# A nanobody against a TfoX N-terminal domain-containing protein

The site on this TfoX N-terminal domain-containing protein poses a mixed chemical problem. Methionines, a leucine and aromatic rings lie exposed on its strands and loops, with lysines and a glycine-rich loop nearby. A binder has to cover the greasy surface while still offering partners to the polar groups that it takes away from water.

Target sequence: MPAPLPDYVTHSVELLSPLGAVRILRMFGGFGLYVDDVFMALVANEQLYLKADDTTRGRFEAAGCRPFVYEGGSKTVTMSYWTAPDDALESPALMLPWARLAFEAGLRARAAKTRTKRPPTRGKSSS

Starting nanobody: EVQLVESGGGLVQAGGSLRLSCVASGITLGDHLMAWYRQPPGNERDWVATIIGDITKYADSVKGRFTVSRDNAKNTLYLQMNSLEPEDTATYYCWDERYEIWGQGTLVTVSS

Predicted structure:
């Protein structure tokens, strides 16, 4: 059942490789990418999208990048994964500053899940 | 603890049906992206189905046979599996993109 990886996925892995060890997850008609076990990127529609959050989204917007739009029939959902500037696709060195923003967003998401247990609300059991 | 816990796996004859459940605790499911994956024995984990908002998508190998759904009142993701084939034998995992967490898996064995 395994399918070979398209060249645009292999290229995306190469672009992210200076940041750390890249691992691929097939998903929703595309691919997810982990770097050092941090989920931080998607490849869909032959395009690399980098994770952004409230801290970093403005940098992608200011550079003219576009968010990933997930489509199903007449419905769409916009996800917080953004293109990098076109020149970043030309080399890992140009991609690296953008990849770091995505990695940092992934680390913040990871940190958030370790904190969800701590809300001060009192209606439910702890742990 | 933030957890996803799958259940509903088991042994079933080819052509049969099973319904898997993935119950979330420590987080509230909403309209964010969740997915089902499966790992056949000795193989890599494969994508099966995704739900985000009201949009669902399926791997070609399961289209028409499997249906993913979500019940936010029960904080539960479901996978209805019909017309099961021996090639569907795998450990099935649920996954949540927002928190990037995996369940521990539930084994489905489909016999001829």
């Amino acid at each position: 059942m395994p399918a070979p990886l398209p060249d645009y996925v292999t290229h995306s892995v190469e672009l992210l490789s200076p940041l750390g060890a890249v691992r691929i997850l097939r998903m929703f008609g595309g691919f997810g990418l982990y770097v050092d076990d941090v989920f931080m990127a998607l490849v869909a529609n032959e395009q690399l999208y980098l994770k952004a959050d409230d801290t970093t989204r403005g940098r992608f917007e200011a550079a003219g990048c576009r968010p990933f739009v997930y489509e199903g029939g007449s419905k769409t959902v916009t996800m917080s994964y953004w293109t990098a500037p076109d020149d970043a696709l030309e080399s890992p060195a140009l991609m690296l500053p953008w990849a770091r923003l995505a990695f940092e967003a992934g680390l913040r998401a990871r940190a958030a899940k370790t904190r969800t247990k701590r809300p001060p609300t009192r209606g439910k059991s702890s742990s | 603890e933030v957890q996803l816990v799958e259940s509903g796996g088991g042994l079933v004859q080819a052509g049969g049906s099973l319904r898997l459940s993935c119950v979330a605790s420590g987080i509230t499911l909403g309209d964010h992206l969740m997915a089902w994956y499966r790992q056949p024995p000795g193989n890599e984990r494969d994508w099966v189905a995704t739900i985000i908002g009201d949009i669902t998508k399926y791997a070609d190998s399961v289209k028409g046979r499997f249906t993913v759904s979500r019940d936010n009142a029960k904080n539960t993701l479901y996978l209805q599996m019909n017309s099961l084939e021996p090639e569907d034998t795998a450990t099935y995992y649920c996954w949540d993109e927002r928190y990037e967490i995996w369940g521990q898996g539930t084994l489905v064995t489909v016999s001829s």

All structures and binding effects described here are computed; nothing has been measured. Residues are numbered sequentially along each chain, without an antibody numbering scheme. Each design is made from the running best and compared with it.

At the start, the binder's framework residues Y37, W47 and W102, together with W95 of CDR3, cover a patch formed by the target's L25, M27, F28 and F39. CDR2 meets the target loop from Y70 to V77, and CDR3 reaches toward the helix carrying the target's K113.

## CDR3 and the edges of the site

E100P, in CDR3, is predicted to impair binding and is dropped. The binder's glutamate lies against the target's Y34 and F39, hydrogen-bonds to Y34, and holds K113 through both a salt bridge and a backbone hydrogen bond. Proline keeps only the F39 contact. It has no carboxylate and no backbone NH, and it restricts the loop's shape, any of which could account for the loss.

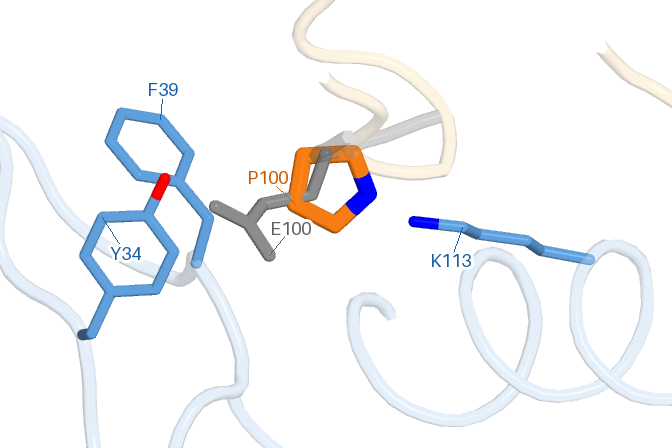
E100P beside the target's Y34, F39 and K113, with the old side chain in gray, the new one in orange and target residues in blue. These views use one predicted model apiece and draw its polar contacts as dashes; some don't hold up in repeat predictions, and the text doesn't count them.

With G26A+E97D, predicted affinity falls sharply, and the pair is discarded. The binder's G26, in CDR1, has no steady contact with the target, whereas E97, in CDR3, forms a salt bridge with the target's K51 and a hydrogen bond with Y81. A shorter aspartate might fail to reach these partners. However, the mutant cannot be placed reliably on the target, so its contacts are unknown, and either mutation could be responsible.

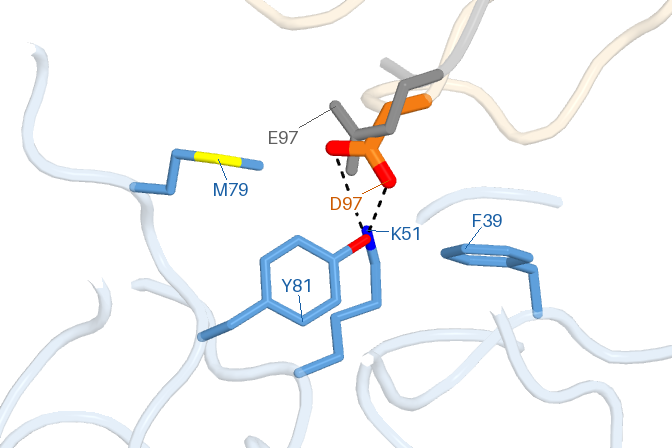
E97D with the target's F39, K51, M79 and Y81.

G26R+D54Y leaves predicted binding about the same and is not kept. Arginine at 26 finds no lasting partner. In CDR2, tyrosine at 54 touches the target's K75 as aspartate does, but loses the backbone hydrogen bond to it. Since position 26 accepts a large residue here, E97D becomes the likelier cause of the previous loss, though this remains an inference.

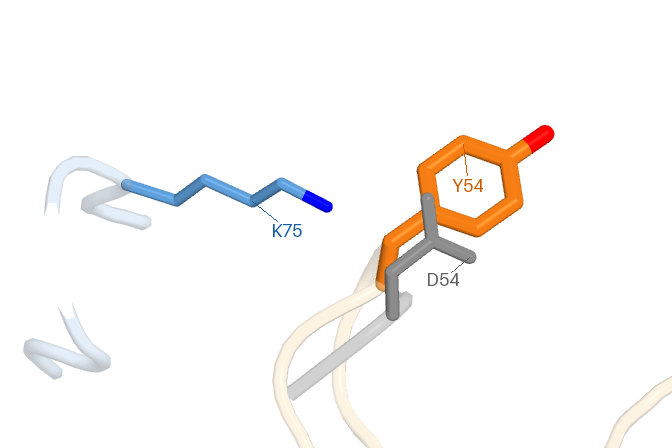
D54Y next to the target's K75.

## The hydrophobic center

L33F brings a predicted gain and becomes the running best. Leucine at this CDR1 position touches the target's F28 and M79; phenylalanine keeps both and also reaches M27. Methionine's flexible, polarizable side chain sits well against an aromatic ring, so the larger residue probably fills this nonpolar space more completely.

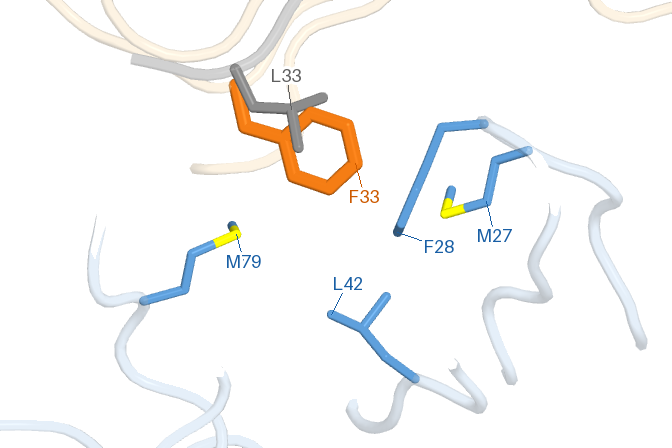
L33F among the target's M27, F28, L42 and M79.

For I52V+K57I, both in CDR2, predicted affinity hardly moves, and the running best stands. Isoleucine at 52 spans the target's Y70, V77 and M79, while the smaller valine retains only V77. At 57, isoleucine keeps lysine's contact with Y70 and adds F28, but cannot hydrogen-bond to the backbone of the target's E71. These gains and losses may offset each other.

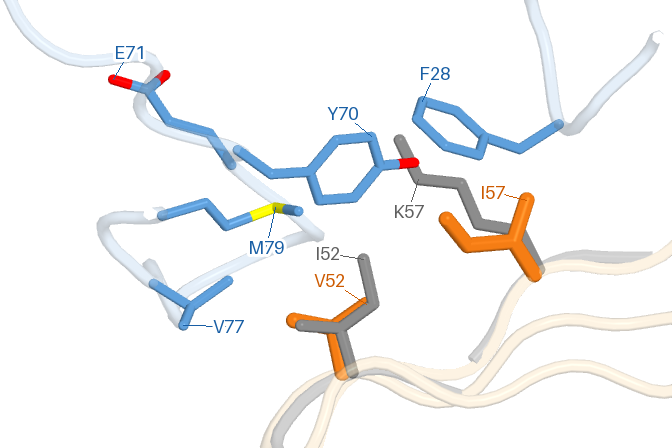
I52V+K57I with the target's F28, Y70, E71, V77 and M79.

## CDR3 and the target helix

E100D is predicted to boost binding and joins F33 in the running best. Aspartate makes the same contacts that glutamate has in the F33 design: it rests against the target's Y34 and F39, hydrogen-bonds to Y34, and keeps the backbone bond to K113. Nearby, the binder's Y99 regains a backbone hydrogen bond to K113 seen in the starting design, while its T50 loses touch with the target's F28. The contacts do not clearly explain the gain, but a shorter side chain may hold the same carboxylate with less freedom to lose on binding.

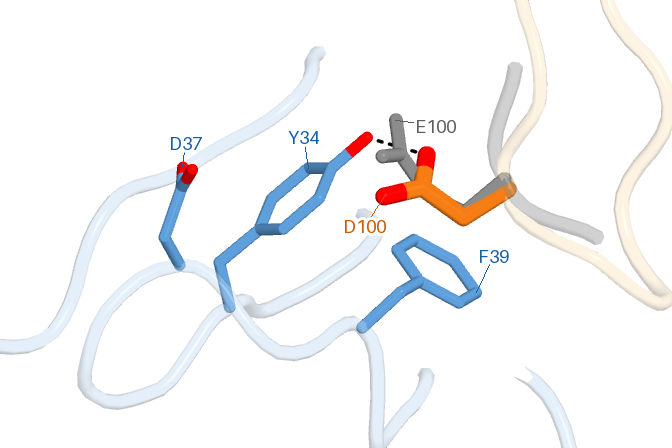
E100D near the target's Y34, D37 and F39.

R98F makes no appreciable difference to predicted binding and is left behind. Both arginine and phenylalanine only graze the target's K51 and A109. Trading a charge for a ring probably matters little because this CDR3 side chain is hardly engaged.

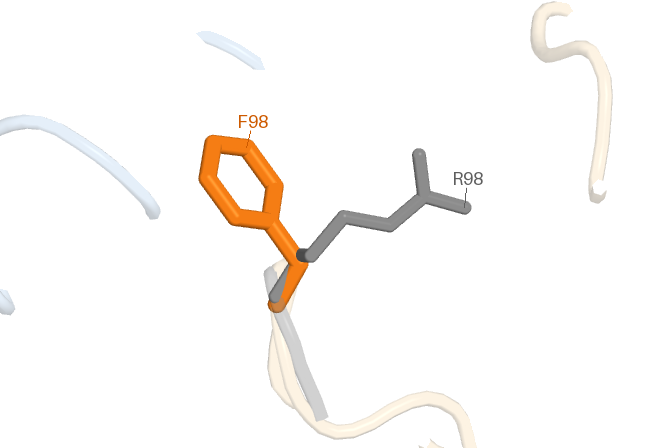
R98F, with no target residue close enough to be drawn.

Y99F is likewise neutral in the prediction, so tyrosine stays. Either ring lies against A112 and K113 of the target helix, and the backbone hydrogen bond to K113 persists. The tyrosine hydroxyl appears dispensable.

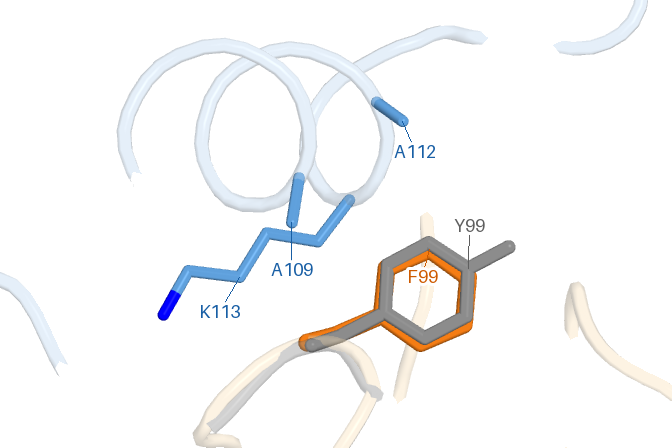
Y99F beside the target's A109, A112 and K113.

With Y99D, predicted binding is weaker, and tyrosine again stays. Aspartate preserves the backbone bond but loses the side-chain contacts with the target's A112 and K113, and it forms no salt bridge in return. Taken with Y99F, this suggests that the position needs a broad nonpolar face. A lysine offers a stretch of hydrocarbon as well as a charge, so an acid is not automatically its best neighbor.

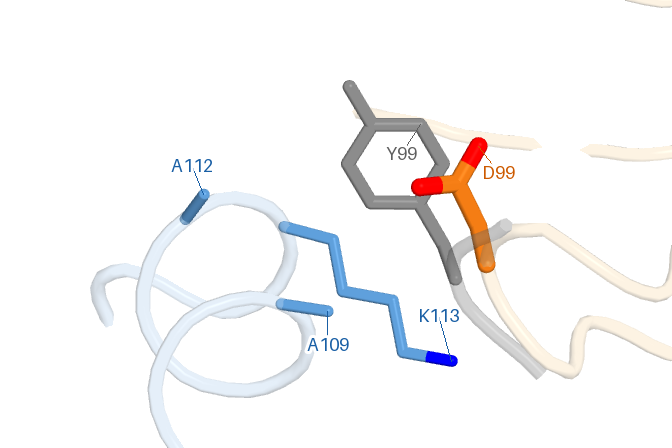
Y99D beside the target's A109, A112 and K113.

## CDR2 and the glycine-rich loop

I55S leaves predicted affinity essentially unchanged and is not adopted. Isoleucine lies along the target's Y70, E71, G72, K75, T76 and V77; serine touches only Y70, to which it hydrogen-bonds. The surroundings also shift. The binder's D31 gains a salt bridge with K75, and its D54 exchanges contact with K75 for hydrogen bonds to S74, while the binder's W47 and K57 lose contact with M27 and Y70, respectively. New polar bonds may compensate for the lost nonpolar cover.

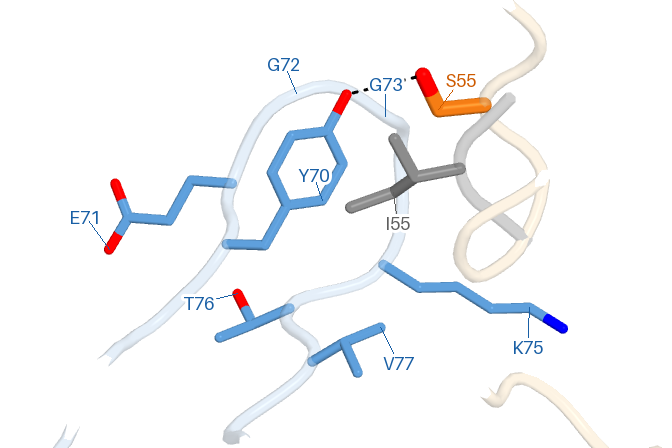
I55S along the target loop, including Y70, E71, G72, K75 and V77.

I55Y+R98M gives a large predicted loss and is set aside. Tyrosine at 55 hydrogen-bonds to the target's Y70 and touches G72 and G73, giving up isoleucine's contacts with E71 and K75 through V77. Methionine at 98 gains a backbone hydrogen bond to the target's K51. The surrounding shifts match those seen with I55S, so the contacts do not explain a loss this large. A bulky ring may strain the fit against the loop, but its effect cannot be separated from that of R98M.

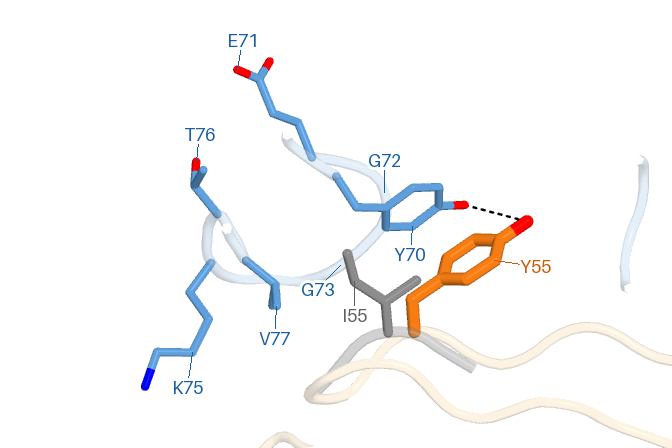
I55Y along the target loop, including Y70, G72, G73, K75 and V77.

G53R+R98E yields neither a predicted gain nor a loss and is not retained. The binder's glycine only brushes the target's V77, whereas arginine rests against it and hydrogen-bonds to the backbone of T76. The binder's D54 also gains a salt bridge with K75. Glutamate at 98 stays as peripheral as arginine. Exposed polar bonds compete with water, which may be why the additions bring no net benefit.

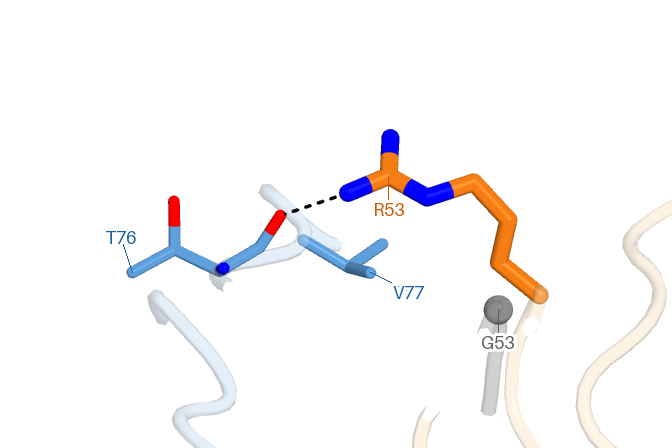
G53R with the target's T76 and V77.

Predicted binding also holds level with I52V+G53R, leaving the running best in place. Arginine repeats its contacts with the target's T76 and V77, and the salt bridge from the binder's D54 to K75 reappears. This time valine at 52 keeps Y70, V77 and M79, so its reach seems to depend on its neighbors.

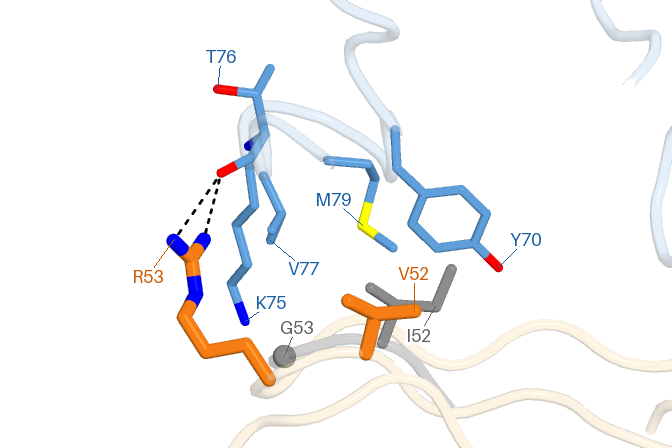
I52V+G53R with the target's Y70, K75, T76, V77 and M79.

Y58I has no evident effect on predicted affinity and is not carried forward. Neither residue at this CDR2 position makes steady contact with the target. The neighboring K57 loses its hydrogen bond to the backbone of the target's E71, apparently at little cost.

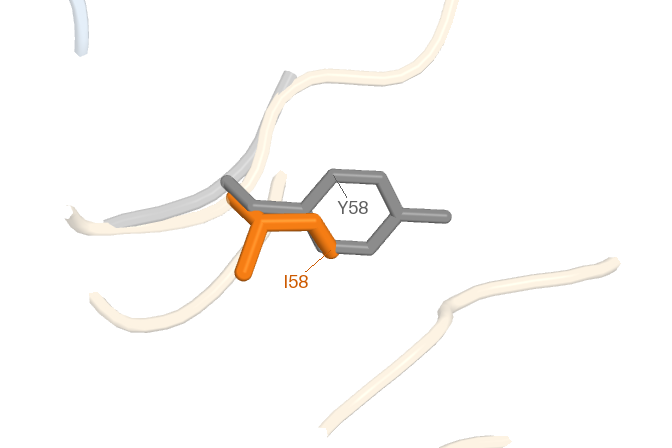
Y58I, with no target residue near enough to be drawn.

I52L+Y58H is predicted to bind about as well as the running best, which remains unchanged. Leucine covers the target's Y70, V77 and M79 just as isoleucine does, and histidine at 58 stays clear of the target. The binder's I101 picks up a contact with K113. Position 52 seems indifferent to how its aliphatic side chain branches.

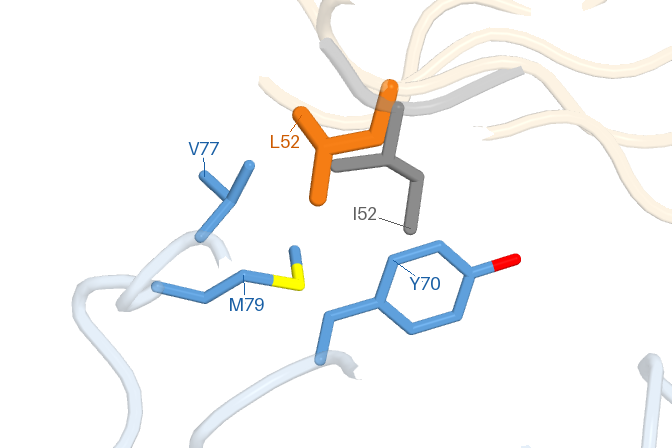
I52L against the target's Y70, V77 and M79.

## CDR1 and CDR2 around the target's F28 and Y70

F33Y+K57G is predicted to improve binding, and both mutations enter the running best. In the preceding running best, F33 touches the target's M27 and M79. Tyrosine keeps these, adds F28 and Y70, and hydrogen-bonds to the backbone of F28. Glycine at 57 gives up lysine's contacts with Y70 and E71 and only skims F28. Elsewhere, the binder's W47, T50 and E97 gain contacts with the target's R26, F28 and M79, respectively.

Tyrosine plausibly suits a spot where nonpolar side chains border an exposed backbone, since it can engage both. Removing the lysine may also let the surfaces settle together, and neither mutation can be credited alone.

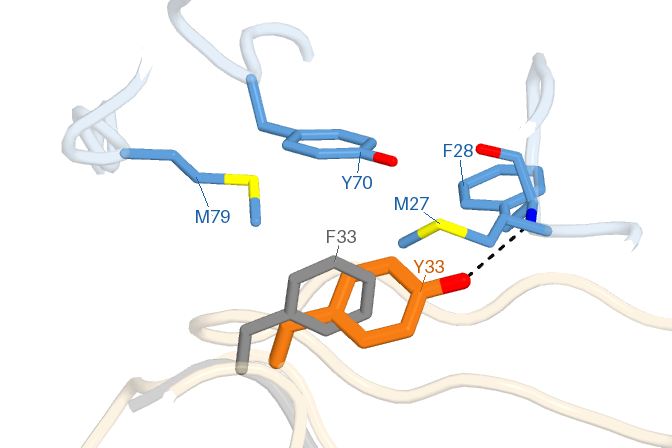
F33Y among the target's M27, F28, Y70 and M79.

After D31T, in CDR1, predicted binding is much as before, and aspartate is retained. Aspartate touches the target's K75 and forms a salt bridge with it, whereas threonine has no stable contact. That ion pair at the rim apparently contributes little.

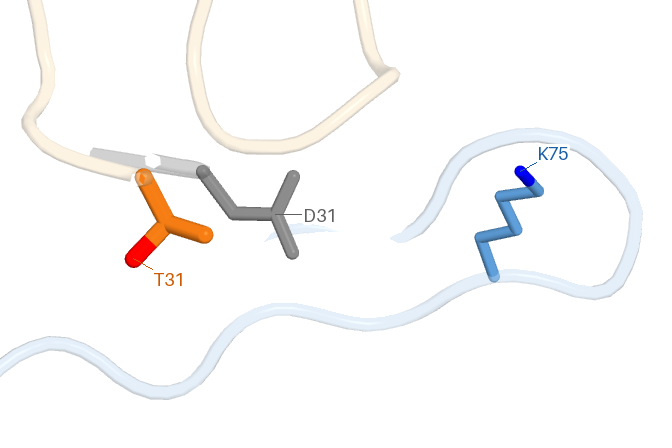
D31T near the target's K75.

T50S+I52A, both in CDR2, produces no clear change in predicted affinity and is not kept. Serine at 50 has only a glancing contact with the target's F28, where threonine sits firmly. Alanine at 52 keeps Y70 and V77 but loses M79. The binder's Y33 may cover enough of this patch to make the extra bulk unnecessary.

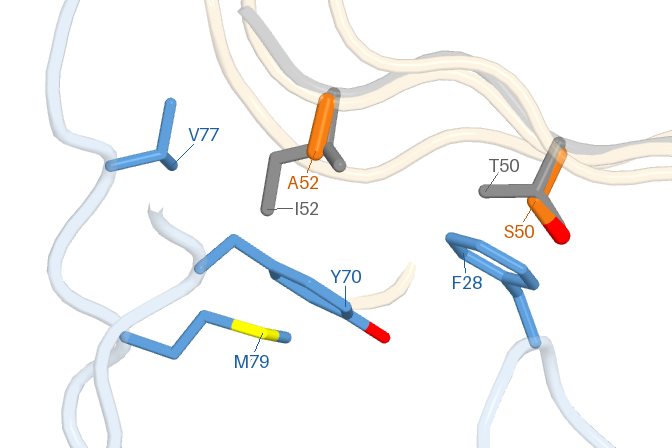
T50S+I52A with the target's F28, Y70, V77 and M79.

## What this target wants from a binder

The best design overall carries L33Y+K57G+E100D relative to the start. Its predicted binding is far stronger than that of the starting nanobody, and its interface is modelled with confidence.

Final sequence: EVQLVESGGGLVQAGGSLRLSCVASGITLGDHYMAWYRQPPGNERDWVATIIGDITGYADSVKGRFTVSRDNAKNTLYLQMNSLEPEDTATYYCWDERYDIWGQGTLVTVSS

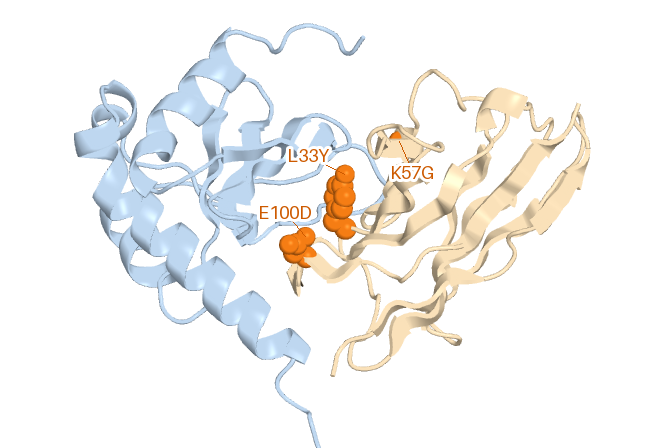
The final complex, with the target in pale blue, the binder in pale orange and side chains that differ from the start as orange spheres.

The predictions favor aromatic cover over the target's L25, M27, F28, F39 and M79. Binder position 33 does best with a ring, especially tyrosine in company with G57, where it also bonds to the target backbone. The binder's Y37, W47, W95 and W102 complete this cover, although their roles are inferred from contacts alone.

In CDR3, the predictions favor an aromatic residue at 99 against the target's A112 and K113, and aspartate at 100 to hydrogen-bond with Y34, with both backbones engaging K113. Glutamate is the prudent choice at 97, where it hydrogen-bonds to the target's Y81, even though its salt bridge to K51 is absent from the final model.

Binder position 52 accepts aliphatic residues of several sizes, and 55 accepts isoleucine or serine. Positions 31, 53, 54 and 58 tolerate the substitutions tried, and extra polar bonds along the target's glycine-rich loop bring no predicted advantage. The changes to avoid are proline at 100, aspartate at 99, and the pairs G26A+E97D and I55Y+R98M, whose large predicted losses cannot be assigned to a single mutation.